The target is a transposase from Gemmiger.

Target sequence: MKQHDYSEPGAYFITVCTKNKAHILSRIAVDLPSSVGRDALIPPRVQLLPAGKIVDDLIRRTETVYDNVTVDAYVIMPNHLHILFHIHAPGNGGGMGASRPTIHQMVRAIKTGTTRHLGHSIFQTSYYDHVIREPRDYDEIFQYIQNNPAKWPHDQFYTSDGEEHP

Starting nanobody, numbered sequentially along the chain: QVQLQESGGGLVQAGGSLRLSCAASGSGASLLIVGWYRQAPGKQRELVAVIYNDETNYADSVKGRFTISRDNAKNTVYLQMDSLRPEDTAVYYCNAITERNVGTQYWGQGTQVTVSS

All structures here are computed, and each effect comes from comparing predicted interfaces rather than from measurement.

The first variant changes G to L at position 103, in the nanobody's CDR3, and is predicted to diminish binding. Leucine adds bulk where glycine allows a flexible backbone, but neither sequence docks reliably, so contacts cannot explain the result. The starting design remains the parent sequence.

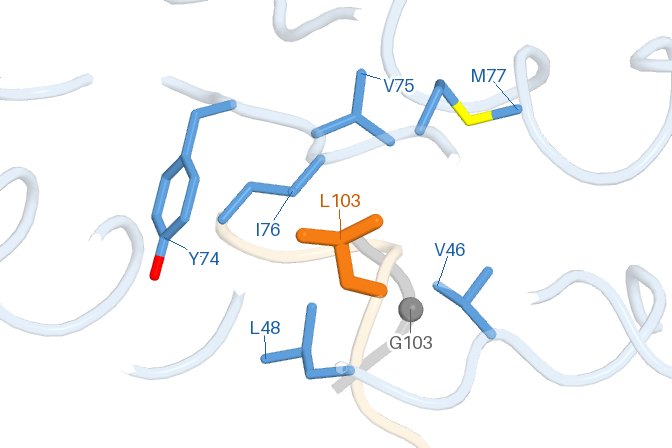
G to L at position 103 near target V46, L48 and Y74, with the old side chain gray, the new one orange and target residues blue. Each close-up shows one of several predicted models, with close polar atoms joined by dashes; the text goes by what most predictions agree on, which may be fewer bonds.

Pairing V to L at position 50 (CDR2) with V to A at position 102 (CDR3) is predicted to diminish binding. One hydrophobic side chain grows and the other shrinks. The placement stays uncertain, and their effects cannot be separated.

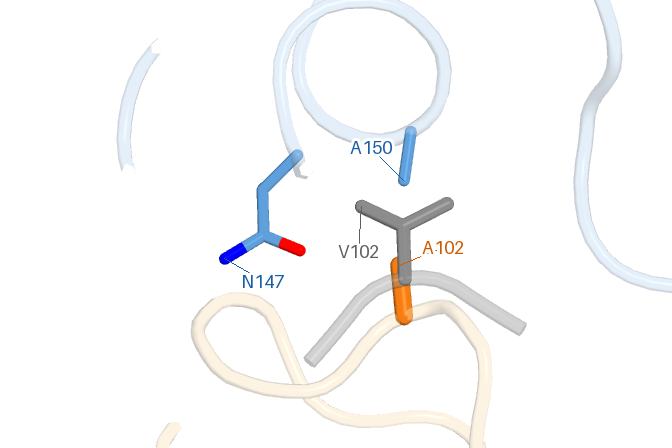
V to A at position 102 near target N147 and A150, with the old binder laid onto the new pose.

Predicted binding also diminishes with G to Y at position 103. An aromatic ring settles the complex no better than leucine does, so the parent sequence keeps its glycine.

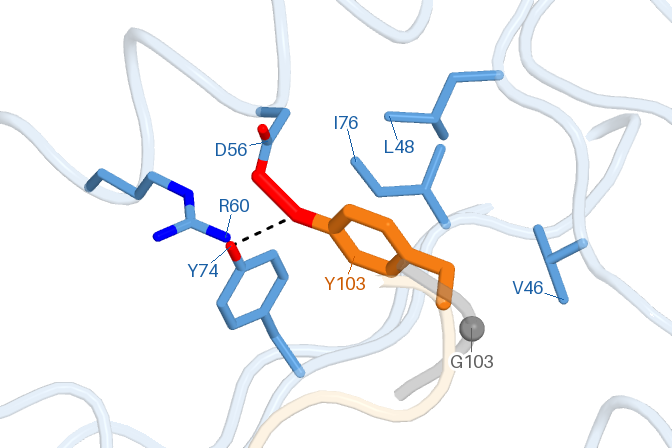
G to Y at position 103 near target V46, L48, R60 and Y74.

Two CDR3 substitutions, R to P at position 100 and G to V at position 103, are together predicted to diminish binding. They remove a positive charge and restrict the backbone, but there is no dependable interface to show which matters.

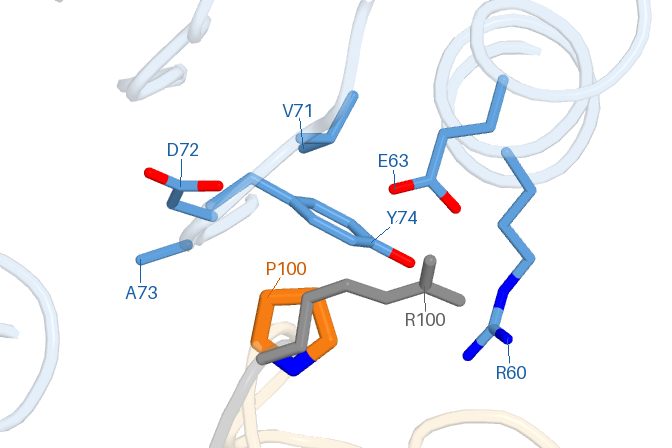
R to P at position 100 near target E63, V71 and Y74.

With N to Y at position 95 and V to T at position 102, both in CDR3, predicted binding diminishes. A small amide becomes a large ring and a methyl becomes a hydroxyl, while the docking remains unresolved.

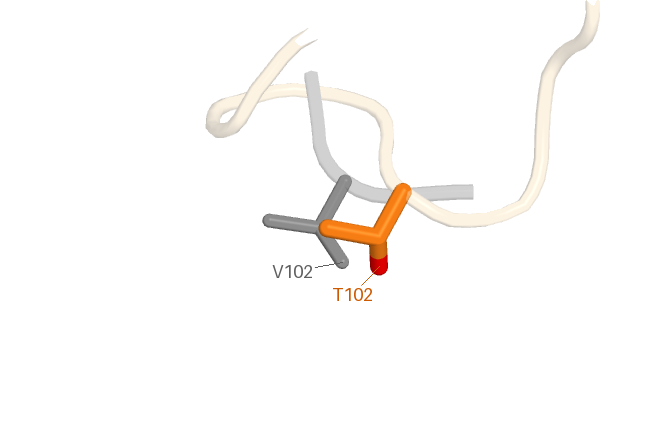
V to T at position 102, with the old binder laid onto the new pose and no target residue close enough to draw.

Combining Y to P at position 52 (CDR2) with R to F at position 100 is predicted to diminish binding. Both pairs that remove the binder's R100 fare poorly, though neither isolates it or offers trustworthy contacts.

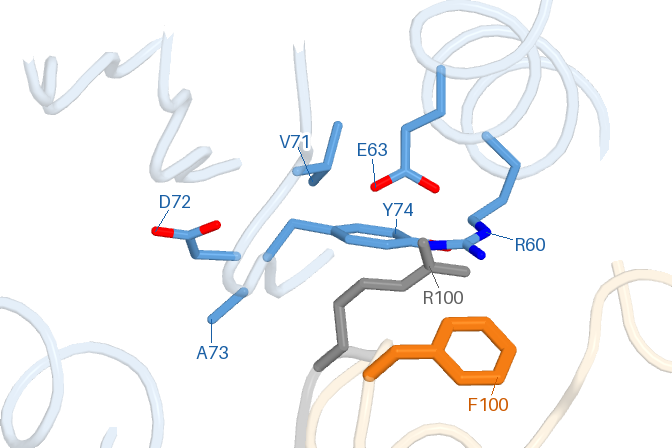
R to F at position 100 near target R60, E63 and Y74.

In CDR1, L to I at position 32 leaves predicted binding about the same. The substitution only moves a branch in a hydrophobic side chain, and the complex is still poorly defined. It is not kept.

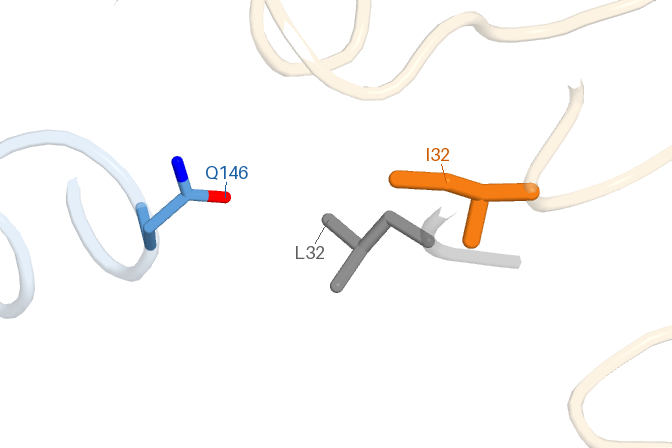
L to I at position 32 near target Q146.

Y to M at position 52 makes little difference to predicted binding. Trading a ring for a flexible chain yields no reliable placement, and the parent sequence stands.

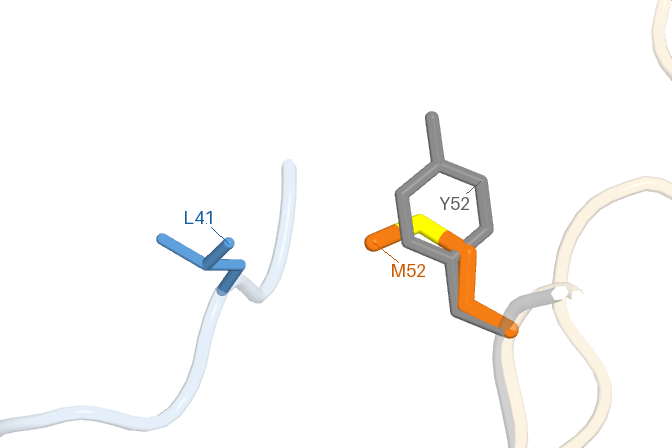
Y to M at position 52 near target L41, with the old binder laid onto the new pose.

T to P at position 104, in CDR3, is predicted to diminish binding. Proline removes a backbone hydrogen-bond donor and stiffens the loop, although the uncertain structure cannot confirm either as the cause.

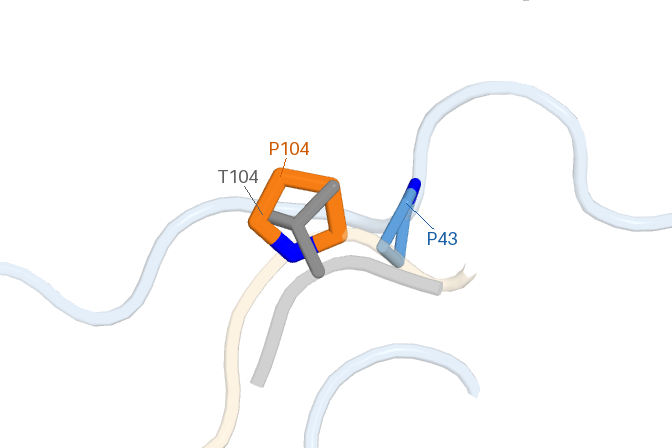
T to P at position 104 near target P43, with the old binder laid onto the new pose.

Together, I to F at position 33 (CDR1) and E to S at position 99 (CDR3) are predicted to boost binding greatly. A well-defined complex now appears. The binder's F33 rests against target I42, P43 and R45, and its S99 makes a backbone hydrogen bond to target Q146. A broad ring plausibly suits those nonpolar side chains and the arginine's stem, and removing glutamate may spare the cost of burying a charge. Neither substitution can take sole credit, and both enter the parent sequence.

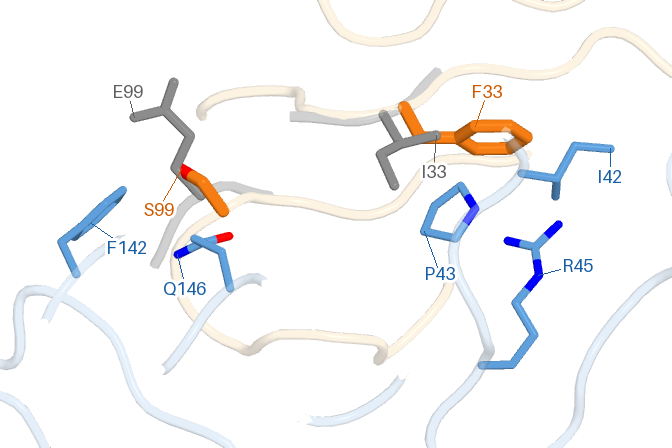
I to F at position 33 and E to S at position 99, with target I42, P43, R45, F142 and Q146.

N to M at position 57 (CDR2) with N to T at position 101 (CDR3) is predicted to diminish binding. The binder's N57 lies against target V36 and A40, whereas methionine only grazes V36, D39 and L41. Threonine at binder position 101 keeps the packing and hydrogen bond with target Y74 but loses the bond to D56, perhaps because a hydroxyl cannot bridge them as an amide does. The binder's I97 also leaves target P43. Any of these losses could contribute, and the pair is dropped.

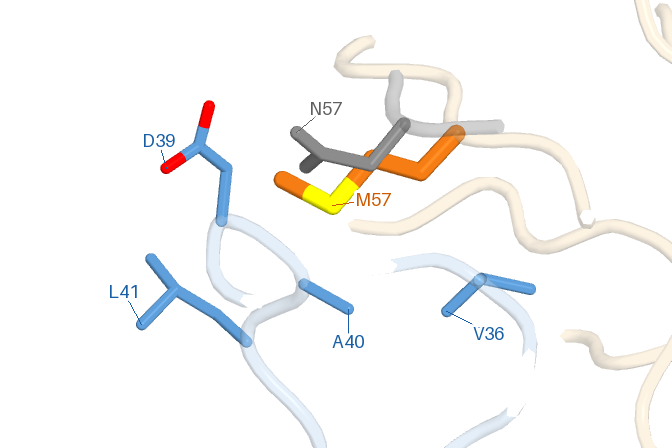
N to M at position 57 near target V36, D39, A40 and L41.

Predicted binding diminishes sharply with V to I at position 102. Like valine, isoleucine pairs its backbone with that of target Y74 and packs against V75, I145, Q146 and P149. Elsewhere, however, the binder's I97 loses target R45 and its S99 loses the bond to Q146. The likely reading is that valine already fills this site and the extra carbon displaces the loop. Valine stays.

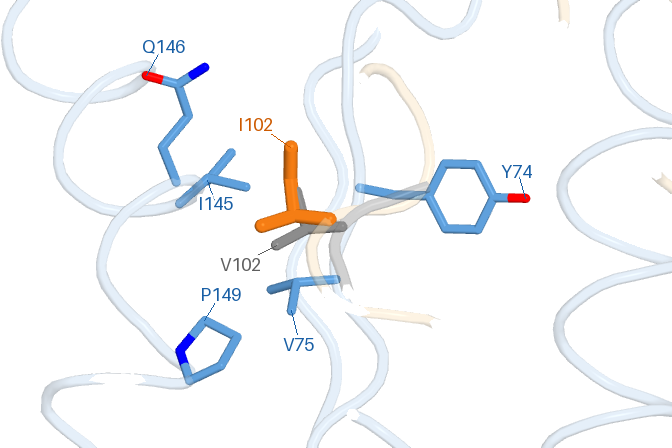
V to I at position 102 among target Y74, V75, I145, Q146 and P149.

Y to V at position 58, in CDR2, leaves predicted binding essentially unchanged. Either residue only brushes target S35 and V36, suggesting that this position contributes little. The parent sequence retains tyrosine.

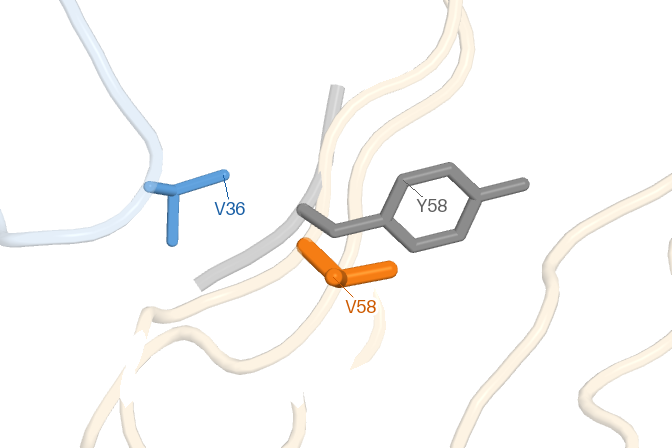
Y to V at position 58 near target V36.

T to V at position 104 is predicted to boost binding. Threonine makes only a glancing contact with target V46, while valine packs against both V46 and L48. Replacing a hydroxyl with a methyl preserves the branched shape and probably suits this hydrophobic patch better. Although the binder's I97 loses its contact with target P43, this variant becomes the parent sequence.

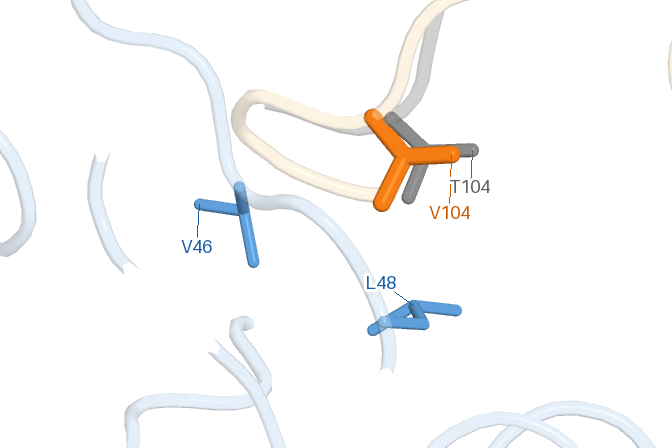
T to V at position 104 beside target V46 and L48.

Predicted binding holds about level with N to K at position 57. Lysine leans on target L41 instead of V36 and A40. The binder's V50 also gains L41, while its Q1 loses target R60. These exchanges appear to cancel, and asparagine is retained.

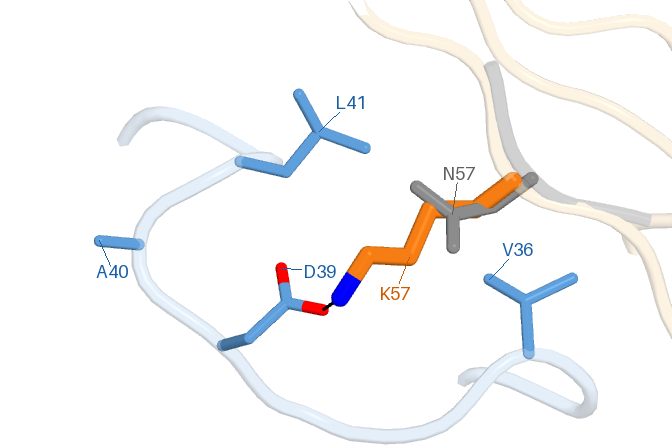
N to K at position 57 near target V36, D39, A40 and L41.

N to I at position 57 together with R to S at position 100 is predicted to diminish binding greatly. Isoleucine keeps target V36 and trades A40 for L41, and the binder's A59 loses target S35. Serine preserves the backbone pairing with target Y74 but forfeits arginine's salt bridge to E63, its hydrogen bond to the V71 backbone and its packing on Y74. Since position 57 tolerates lysine, the missing arginine is the likelier cause, though it is not tested alone. Neither substitution is kept.

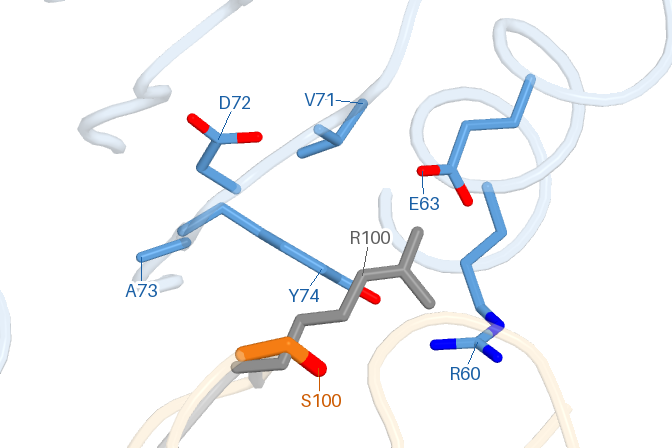
R to S at position 100 near target E63, V71 and Y74.

A boost in binding is predicted for S to W at position 99. Tryptophan keeps the backbone hydrogen bond to target Q146 and adds packing against F142 and Q146, apparently covering helix surface that serine is too small to reach. The binder's S27 gains a hydrogen bond to target E63 and its V102 gains packing on Y74, while its A59 loses target S35. Tryptophan joins the parent sequence.

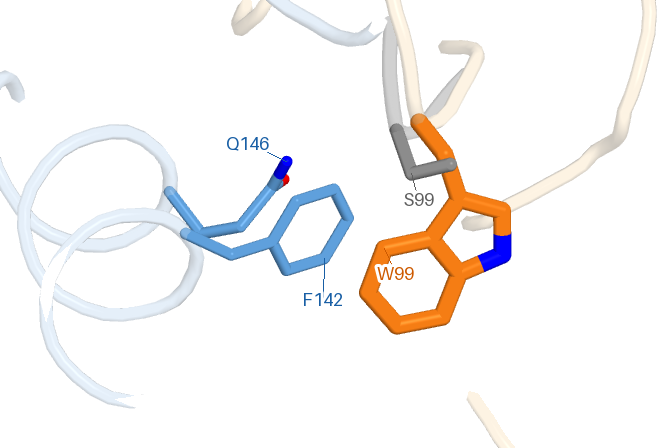
S to W at position 99 beside target F142 and Q146.

N to S at position 57 with A to K at position 59, both in CDR2, has little net effect on predicted binding. Serine holds target V36 but not A40, and lysine packs on S35, which alanine only skims. The binder's Q1 gains a hydrogen bond to target R60 as its V50 loses V36. This edge of the interface seems tolerant, and the parent sequence is unchanged.

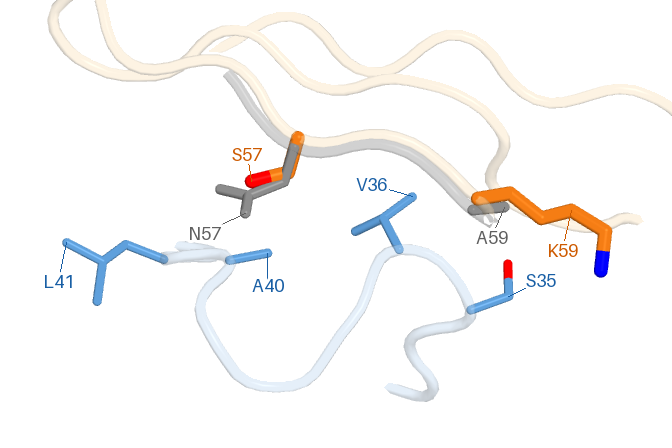
N to S at position 57 and A to K at position 59, with target S35, V36, A40 and L41.

The best design carries I to F at position 33, E to W at position 99 (by way of serine) and T to V at position 104. It has a confidently modelled interface and is predicted to bind far better than the start.

Final sequence: QVQLQESGGGLVQAGGSLRLSCAASGSGASLLFVGWYRQAPGKQRELVAVIYNDETNYADSVKGRFTISRDNAKNTVYLQMDSLRPEDTAVYYCNAITWRNVGVQYWGQGTQVTVSS

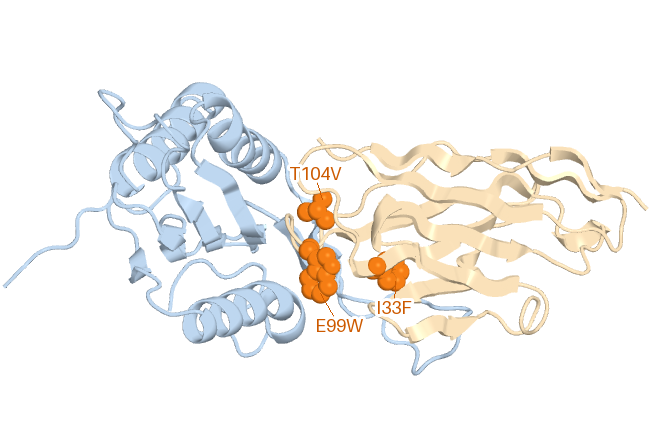
The whole final complex, with the target pale blue, the binder pale orange and side chains that differ from the start as orange spheres.

Against this target, the predictions favor an interface carried mainly by CDR3, whose backbone pairs with target Y74 through binder positions 100 and 102, and with target V46 through position 103. They favor a large aromatic at binder position 99 against target F142 and Q146, arginine at 100 for target E63, and asparagine at 101 for target D56 and Y74. Valine suits binder position 102, against target V75, I145 and P149, and position 104, against target V46 and L48. Outside CDR3, the favored design lays phenylalanine at binder position 33 over target I42, P43 and R45, while the binder's Y37 and N95 hydrogen-bond to R45. The tested changes at binder positions 57 to 59 bring no predicted gain.

The predictions argue most clearly against enlarging the binder's V102. They also discourage replacing its R100 or N101, though these change only alongside other substitutions. Bulk at binder position 103 and proline at 104 are disfavored too, but that evidence comes from variants that never dock reliably.